Target, bacterial protoporphyrinogen IX dehydrogenase [quinone], possibly one domain of it: MSNILIVYSTVHGQTRKICDYMQEKLEAAGETVTLSALQDKPDLSAFDKVFIGASIRHGKHRPELYQYVAANKALLDTKPNGFFSVSLVARKPGKNTPETNMYMQAFLKQSEWQPKELEVFGGNLDYQYYGPMDRNIIRFIMWITKGPTDPHTKVEYTDWAKVDNYVERILSA
Starting binder: QPLSEEEKRTIIARAIALYIAIRGDPNEEARELAERLVAEALSDDADLSVLEDIAEELLEQYVYD

Co-folded model of the target and the binder:
């Protein structure tokens, strides 16, 4: 039995949903899991394993993620650890691995941290989150990318088999 | 696959409309991406995969978790 911390950053809840699912699976396997929001800046010193999951907003990870990693990198490096990034583009083949996802690569370069277990997950699209102007902008962009344009669309792109695989990597870490 | 002339005209019109909608947005990266999208759409050698890549980056400026 290990004591696992999962730190998450989310605006609309998809990254939290992924973390809730991971917690359920890890606890069913006999682990103790604590979920903490990034803004709470959890103290990681008491945990055996530490994983961080963060979504993209306006084309980048939030500054608070970089601040937290910089403050804790030395301690993170002493423990089994990982990082997963949640972005819409991670739904696409050719952009859905740590090596091919531009936001993961930007994170690795900018943070100068080398997490041990890396992954990227697709997020979701719910047009109801956005006002009429942004909704129509998104619809035009979606038309070019051959995605859904119906303004009532609600789609989850997260590949849950990949999430299950990441849970196994957490267990083995 | 090459675009038909009709498809190309439609993409150009929509890229220009999108640029006009975005050009007042304080988000500089979104404006720059919209400019790149129009430039690619108007080029003689317009490439659908390049258009799609630019559009995906632009999408990430507006869609988020």
């Amino acid at each position: 039995m290990s004591n696992i911390l999962i730190v998450y950053s989310t605006v609309h809840g998809q990254t939290r949903k992924i973390c809730d699912y991971m917690q359920e699976k890890l606890e069913a396997a006999g682990e103790t899991v604590t979920l903490s929001a990034l803004q709470d800046k959890p103290d990681l010193s008491a945990f055996d394993k530490v994983f961080i999951g963060a979504s993209i907003r306006h084309g980048k990870h939030r500054p608070e993620l970089y601040q937290y990693v910089a403050a804790n990198k030395a301690l993170l490096d002493t423990k089994p650890n990982g990082f997963f990034s949640v972005s819409l583009v991670a739904r696409k083949p050719g952009k859905n691995t740590p090596e091919t996802n531009m936001y993961m690569q930007a994170f690795l370069k900018q943070s100068e941290w080398q997490p041990k277990e890396l992954e990227v997950f697709g997020g979701n699209l719910d047009y109801q989150y956005y006002g009429p102007m942004d909704r129509n902008i998104i619809r035009f962009i979606m038309w070019i990318t051959k995605g859904p344009t119906d303004p009532h669309t609600k789609v989850e792109y997260t590949d849950w088999a990949k999430v299950d695989n990441y849970v196994e990597r957490i267990l083995s870490a | 696959q090459p675009l038909s002339e009709e498809e190309k005209r439609t993409i150009i019109a929509r890229a220009i409309a999108l640029y006009i909608a975005i050009r007042g947005d304080p988000n500089e990266e979104a404006r720059e991406l919209a400019e790149r999208l129009v430039a690619e759409a108007l080029s003689d050698d317009a490439d659908l995969s390049v258009l799609e890549d630019i559009a995906e980056e632009l999408l990430e400026q507006y869609v988020y978790d």
Every structure, gain, loss and tie described here is a computational estimate, not a measurement.

Is the variant with histidine in place of Gln61, proline in place of Tyr64 and asparagine in place of Asp65 predicted to bind the target more strongly than the template, meaning the best design so far, here the starting binder? In the template, Gln61 hydrogen-bonds to the target's His58. Tyr64 packs against the target's Val11, His12, Arg57 and Tyr130, and Asp65 bonds with the loop from Thr10 to Thr15.

Prediction: No, it appears to bind more weakly, so the template stays. His61 still reaches His58, and Asn65 keeps several loop bonds, but Pro64 touches only Val11 and His12. Losing the tyrosine's broad aromatic contact may contribute, though three mutations share the result.

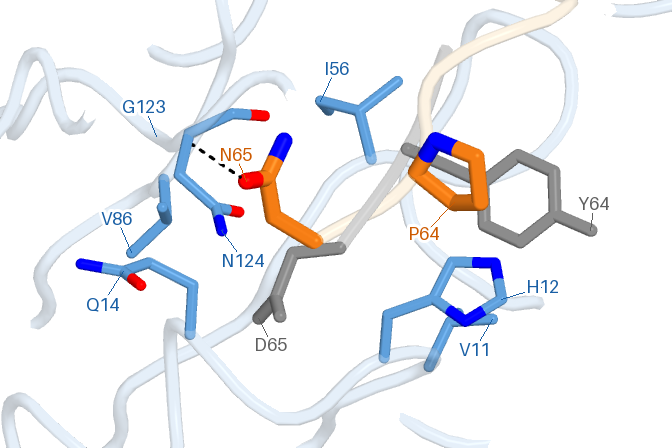
Close-up of proline in place of Tyr64 and asparagine in place of Asp65, old side chains gray, new ones orange, and target residues including Val11, His12, Gln14 and Asn124 blue. These views use one predicted model apiece and draw its polar contacts as dashes; a bond that most other predictions lack is treated as absent in the text.

Would you please tell me where the variant with phenylalanine in place of Arg14, isoleucine in place of Glu60, isoleucine in place of Gln61 and glutamine in place of Tyr64 stands relative to the template in terms of binding the target? Arg14, on the first helix, packs on the target's Trp143. Glu60, on the third, lies against the target's Ile56, Leu88 and Tyr103, and its side chain bonds to the backbone of Leu88 and Val89.

Prediction: Far behind the template, which is kept. Phe14 gains the target's Phe140, but Ile60 loses its side-chain hydrogen bonds and Ile61 has little contact left with His58. Isoleucine cannot replace those polar bonds, a plausible part of the large loss.

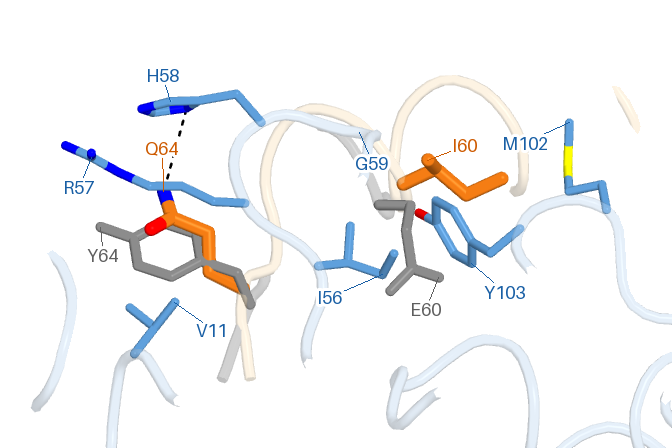
Close-up of isoleucine in place of Glu60 and glutamine in place of Tyr64, with target residues including Val11, Arg57, His58 and Tyr103.

Does putting leucine in place of Ala21, arginine in place of Glu57 and methionine in place of Glu60 compromise binding relative to the template? Ala21 has no steady contact, Glu57 packs on the target's Met102, and Glu60 has the contacts just described.

Prediction: No, it roughly matches the template, which remains in place. Leu21 reaches the target's Phe140, Arg57 still covers Met102, and Met60 packs on Ile56, Leu88, Val89 and Tyr103. Methionine's nonpolar contacts may offset the lost side-chain hydrogen bonds.

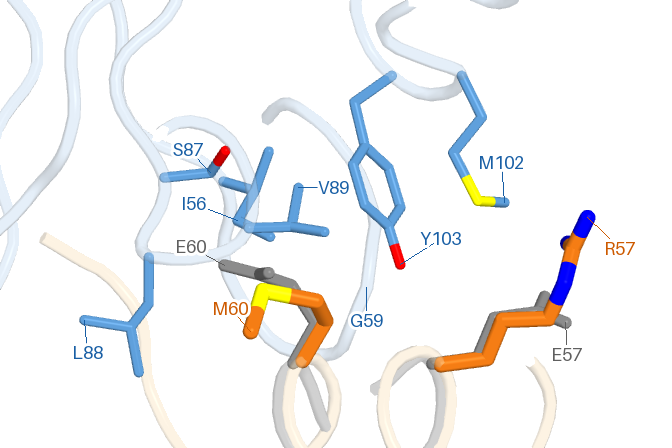
Close-up of arginine in place of Glu57 and methionine in place of Glu60, with target residues including Leu88, Val89, Met102 and Tyr103.

Suppose lysine in place of Thr10, aspartate in place of Glu56, alanine in place of Tyr64 and glutamine in place of Asp65 were introduced into the binder. What would happen to its binding? Thr10 packs on the target's Trp143, while Glu56 forms salt bridges with the target's Arg91 and Lys92. Tyr64 and Asp65 hold the loop contacts already met.

Prediction: Probably little change at all, and the template stands. Asp56 keeps both salt bridges, as its retained negative charge would allow. Lys10 loses Trp143 and Ala64 keeps only part of the tyrosine's contact, but Gln65 bonds to the backbone of the target's Asn124.

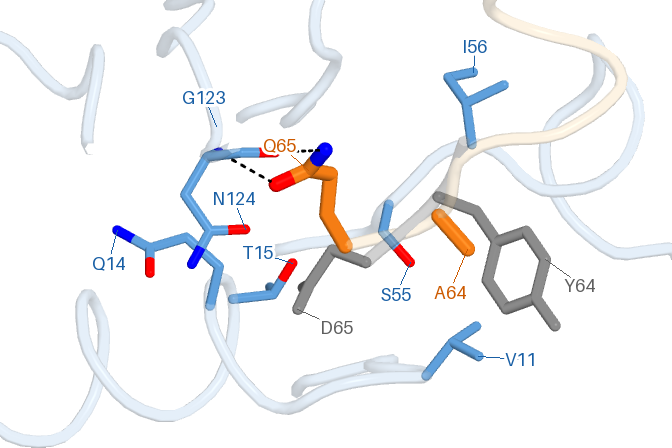
Close-up of alanine in place of Tyr64 and glutamine in place of Asp65, with target residues including Val11, Gln14, Thr15 and Asn124.

Would you be able to tell me whether arginine in place of Leu48, aspartate in place of Glu52, methionine in place of Glu60 and glutamine in place of Asp65 damages the interface between this binder and the target? Leu48 barely meets the target's Lys146, and Glu52 forms a salt bridge with that same lysine.

Prediction: No, it likely benefits binding, and all four mutations enter the template. Asp52 loses the salt bridge, but Arg48's side chain now hydrogen-bonds to the backbone of the target's Ile144. That polar contact is one candidate for the gain; the four mutations are not separated.

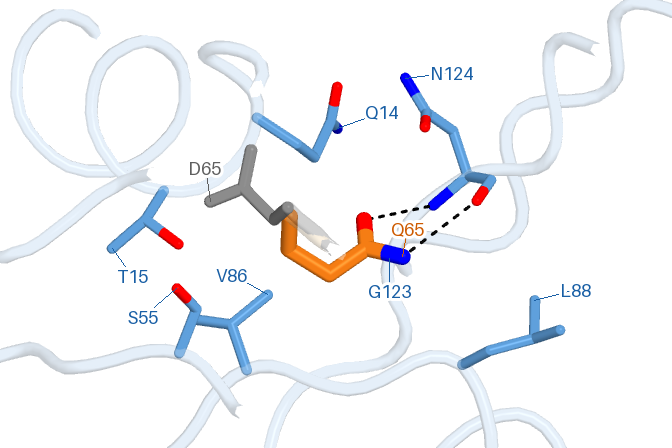
Close-up of glutamine in place of Asp65, with target residues including Gln14, Thr15, Val86 and Asn124.

I am working through a panel of designs and would really appreciate your view: does phenylalanine in place of Ala17, arginine in place of Met60 and tryptophan in place of Tyr64 make the binder stick better to the target? Ala17 grazes the target's Phe140, Met60 packs on Leu88, Val89 and Tyr103, and Tyr64 now also hydrogen-bonds to the target's His58.

Prediction: No, it makes binding much worse, and the template is unchanged. Phe17 does pack on Phe140, but Arg60 gives up Leu88 and Val89, and Trp64 loses its hydrogen bonds. A charged side chain probably suits that nonpolar pocket poorly.

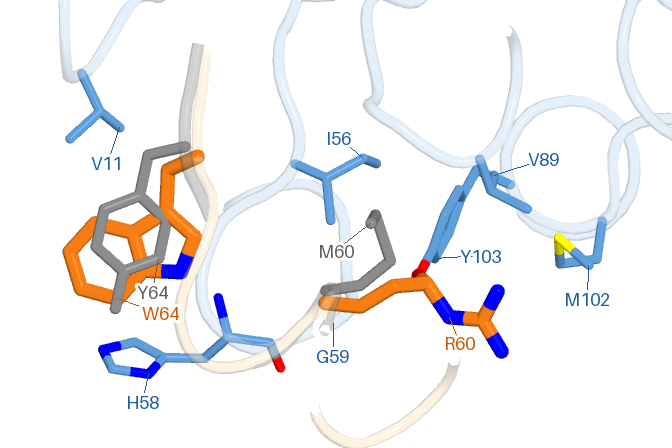
Close-up of arginine in place of Met60 and tryptophan in place of Tyr64, with target residues including Val11, His58, Val89 and Tyr103.

Is the variant with leucine in place of Asn27, methionine in place of Leu59 and phenylalanine in place of Met60 predicted to bind the target more strongly? Asn27 scarcely meets the target's His58, and Leu59 packs on the target's Ile141 and Met142.

Prediction: No, it appears to bind far more weakly, so the template is retained. Leu27 packs on His58, Met59 keeps its neighbors, and Phe60 trades Leu88 for Met102. These contacts do not explain so large a loss.

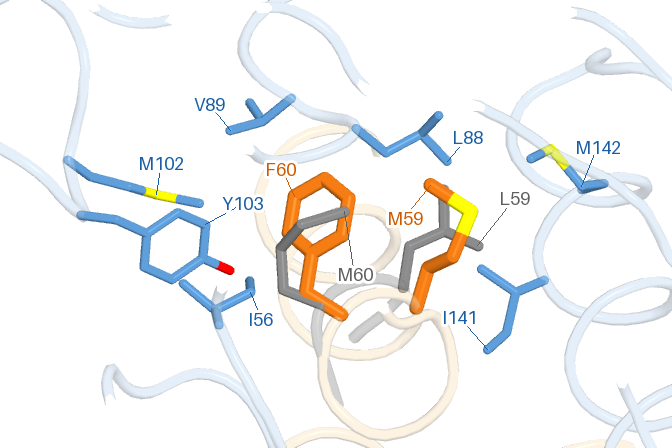
Close-up of methionine in place of Leu59 and phenylalanine in place of Met60, with target residues including Leu88, Val89, Met102 and Ile141.

Would you please tell me where the variant with glutamate in place of Arg48, threonine in place of Tyr64 and alanine in place of Gln65 stands relative to the template? Arg48 bonds to the backbone of the target's Ile144, and Gln65's side chain to that of the target's Asn124.

Prediction: Far behind the template, which carries on as before. Glu48 has no steady contact, Thr64 covers less of the target, and Ala65 keeps backbone bonds to the loop but not the one to Asn124. Shorter, less polar alanine cannot make that bond, which may be part of the cause.

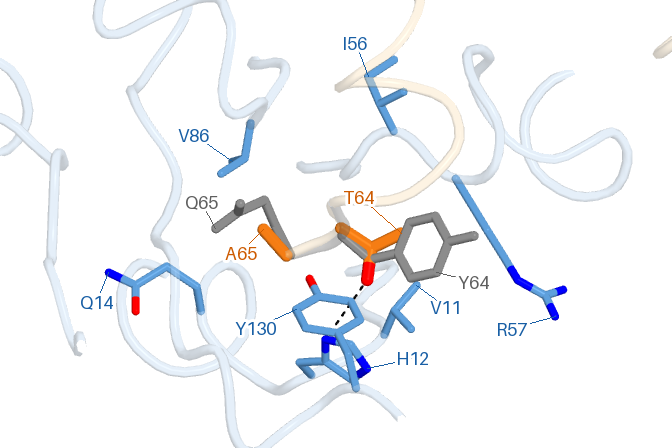
Close-up of threonine in place of Tyr64 and alanine in place of Gln65, with target residues including Val11, His12, Arg57 and Tyr130.

Does putting valine in place of Arg14, proline in place of Asp44 and aspartate in place of Glu56 compromise binding relative to the template? Arg14 packs on the target's Trp143 and Ile144 and bonds to the backbone of Trp143. Asp44 touches nothing on the target, and Glu56 pairs with Arg91 and Lys92.

Prediction: No, it's an improvement, and all three mutations are carried forward. Val14 packs on Phe140, Trp143 and Ile144, Asp56 pairs with Lys92 and Lys95, and the binder's Glu7 gains a salt bridge with Lys146. Nonpolar valine may suit its greasy surroundings, though the gain is shared.

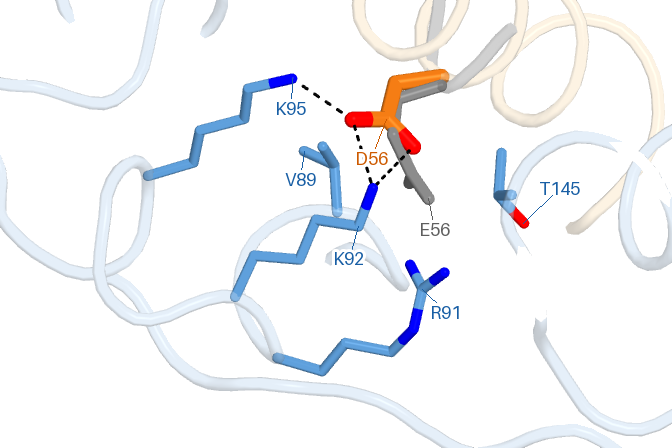
Close-up of aspartate in place of Glu56, with target residues including Val89, Arg91, Lys92 and Lys95.

Suppose aspartate in place of Glu29, lysine in place of Arg48 and serine in place of Ala55 were introduced into the binder. What would happen to its binding? Glu29 forms a salt bridge with the target's Lys60, Arg48 holds the backbone of Ile144, and Ala55 lightly touches Ile141, Ile144 and Thr145.

Prediction: It would probably weaken greatly, so the template stays put. Asp29 keeps its salt bridge, but Lys48 has no steady contact, and Glu7 loses Lys146. Positive charge alone evidently does not preserve Arg48's hydrogen bond in the model; how much that matters is unresolved.

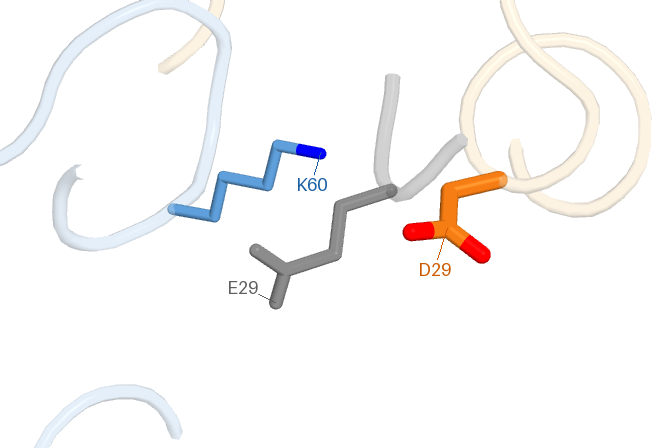
Close-up of aspartate in place of Glu29, with the target's Lys60 and the old binder laid onto the new pose.

Would you be able to tell me whether isoleucine in place of Asp52, phenylalanine in place of Leu59 and threonine in place of Tyr64 damages the interface between this binder and the target? Asp52 only brushes Ile144 and Thr145 on the target, Leu59 packs on Leu88, Ile141 and Met142, and Tyr64 lies across the loop residues.

Prediction: Yes, binding likely suffers badly, and the template is kept. The modelling settles on no dependable placement, so there are no new contacts to interpret and the cause stays open.

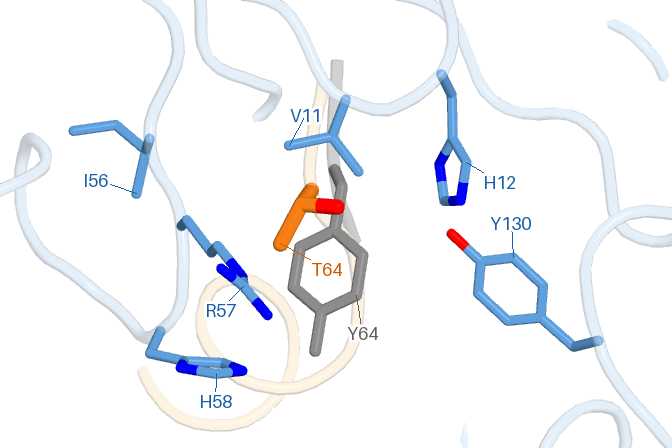
Close-up of threonine in place of Tyr64, with target residues including Val11, His12, His58 and Tyr130.

I am still going through the panel and would welcome your view: does tyrosine in place of Val14, histidine in place of Val63 and valine in place of Gln65 make the binder stick better to the target? Val63 packs on the target's Leu88 and Ile138; Val14 and Gln65 sit as described.

Prediction: No, binding stays roughly where it was, as does the template. Tyr14 keeps all three of valine's neighbors, His63 swaps Ile138 for a hydrogen bond to the backbone of Asn124, and Val65 keeps backbone bonds to the loop. Retained contacts may explain the tie.

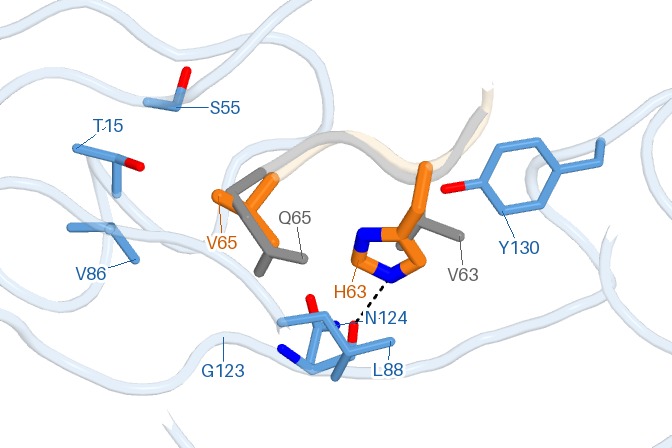
Close-up of histidine in place of Val63 and valine in place of Gln65, with target residues including Thr15, Val86, Leu88 and Asn124.

Is the variant with leucine in place of Ala21, methionine in place of Ala55 and threonine in place of Gln65 predicted to bind more strongly? Ala21 just meets the target's Ile137, Ala55 sits lightly by Ile141, and Gln65 spans the loop and Asn124.

Prediction: No, it appears to bind far more weakly, and the template holds its place. Met55 packs on Ile141 and Thr65 bonds to the backbone of Val86, yet Leu21 finds no steady contact and Glu7 loses Lys146. Larger side chains at the two alanines may disturb the fit, but that is only a possibility.

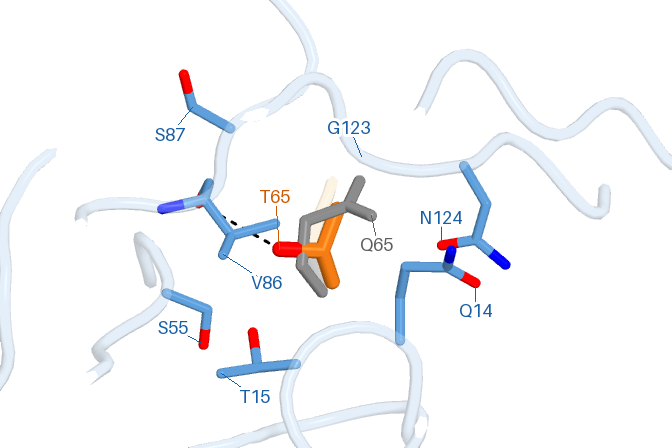
Close-up of threonine in place of Gln65, with target residues including Gln14, Thr15, Val86 and Asn124.

Would you please tell me where the variant with alanine in place of Asp52, lysine in place of Asp53 and alanine in place of Asp56 stands relative to the template? Asp53 forms a salt bridge with the target's Lys95, and Asp56 with Lys92 and Lys95.

Prediction: Far behind the template, which is unaltered. Lys53 has no steady contact and Ala56 only brushes Ile141. Removing negative charge opposite the target's lysines is a likely contributor.

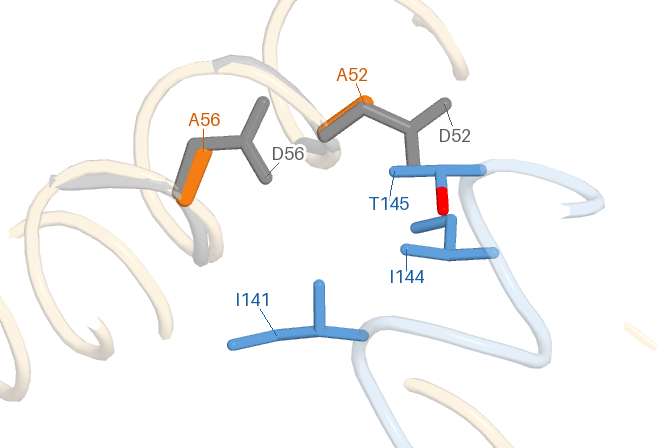
Close-up of alanine in place of Asp52 and Asp56, with the target's Ile141, Ile144 and Thr145 and the old binder laid onto the new pose.

Does putting proline in place of Thr10, aspartate in place of Glu29, tyrosine in place of Asp52 and phenylalanine in place of Leu59 compromise binding relative to the template? Thr10 packs on Trp143, Glu29 pairs with Lys60, and Leu59 packs on Leu88, Ile141 and Met142, all on the target.

Prediction: Yes, it compromises it severely, and the template remains. Again no trustworthy placement emerges, so the contacts cannot say which mutation is responsible.

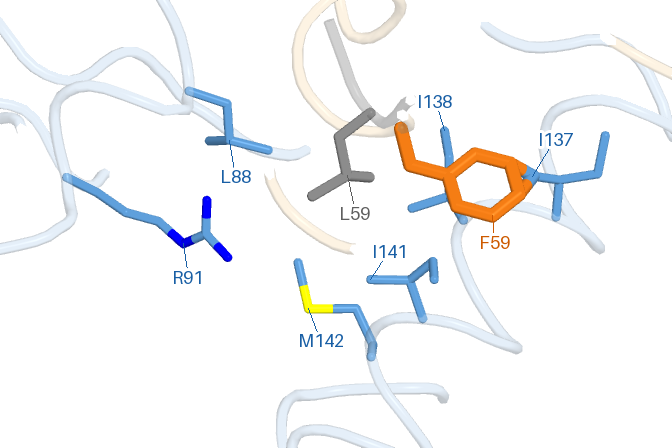
Close-up of phenylalanine in place of Leu59, with target residues including Leu88, Ile138, Ile141 and Met142.

Suppose lysine in place of Val14, threonine in place of Ile22 and proline in place of Tyr64 were introduced into the binder. What would happen to its binding? Val14 packs on Phe140, Trp143 and Ile144, Ile22 on Ile137, and Tyr64 against the loops, all on the target.

Prediction: It would probably weaken, leaving the template as it is. Lys14 loses Phe140, Thr22 still meets Ile137, and Pro64 loses the hydrogen bonds to His58 and Tyr130. Those lost polar contacts may contribute.

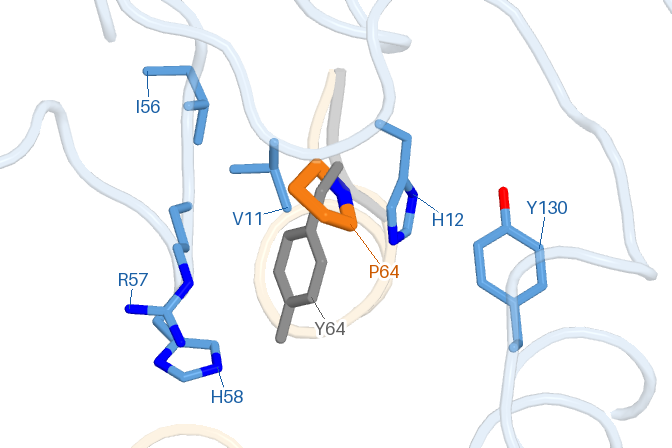
Close-up of proline in place of Tyr64, with target residues including Val11, Arg57, His58 and Tyr130.

Would you be able to tell me whether lysine in place of Thr10, isoleucine in place of Ala17 and threonine in place of Val63 damages the interface? Thr10 packs on the target's Trp143, Ala17 on Phe140, and Val63 on Leu88 and Ile138.

Prediction: No, it likely benefits binding, and all three mutations join the template. Lys10 and Ile17 keep their partners, while Thr63 adds Tyr130. Isoleucine offers Phe140 more nonpolar surface than alanine, a possible share of the gain.

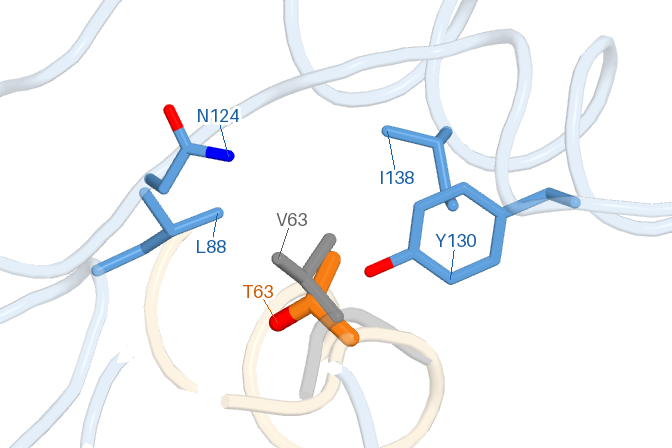
Close-up of threonine in place of Val63, with the target's Leu88, Asn124, Tyr130 and Ile138.

One more view, please: does glutamate in place of Leu42, histidine in place of Gln61 and asparagine in place of Gln65 make the binder stick better to the target? Leu42 has no steady contact, Gln61 bonds to His58 through its backbone, and Gln65 bonds to the loop and Asn124.

Prediction: No, binding stays roughly where it was, and the template is not replaced. Glu42 remains without contact, His61 adds a side-chain bond to the backbone of His58, and Asn65 keeps Asn124 but fewer loop bonds. Those changes may balance.

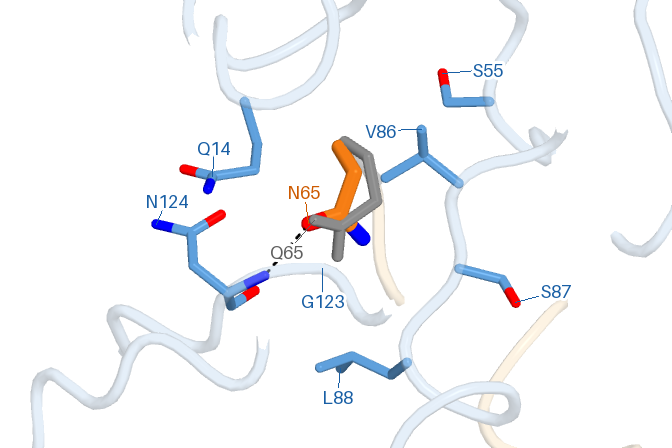
Close-up of asparagine in place of Gln65, with target residues including Gln14, Val86, Gly123 and Asn124.

The best design overall is therefore the template formed with Lys10, Ile17 and Thr63, predicted to bind far better than the starting binder: QPLSEEEKRKIIAVAIILYIAIRGDPNEEARELAERLVAEALSPDADRSVLDDIADELLMQYTYQ

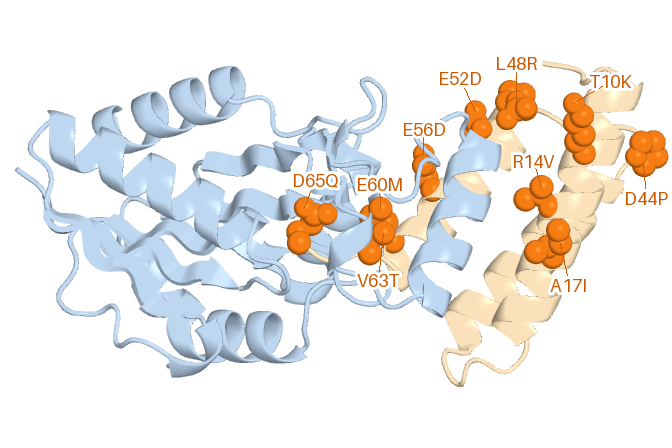
The whole final complex, target pale blue and binder pale orange, with side chains that differ from the start as orange spheres.

So what does this target want from a binder? The predictions favor a first helix that sets nonpolar side chains against the target's Phe140, Trp143 and Ile144: valine at 14, where tyrosine ties and lysine accompanies a loss, and isoleucine at 17. On the third helix, they favor acids at 53 and 56 facing Arg91, Lys92 and Lys95, arginine at 48, leucine at 59, and methionine at 60 beside Leu88, Val89 and Tyr103. At the tail, Tyr64 is the safest choice, although alanine once tied in company. Position 65 is more forgiving: glutamine, valine and asparagine all appear in variants that hold level, helped perhaps by backbone bonds to the target's loop.

What is best avoided? Lysine or glutamate at 48, loss of the acids at 53 and 56, phenylalanine or methionine at 59, and arginine, phenylalanine or isoleucine at 60 all appear only in variants predicted to be far weaker. Since mutations always came in groups, these are leanings, not verdicts on single residues.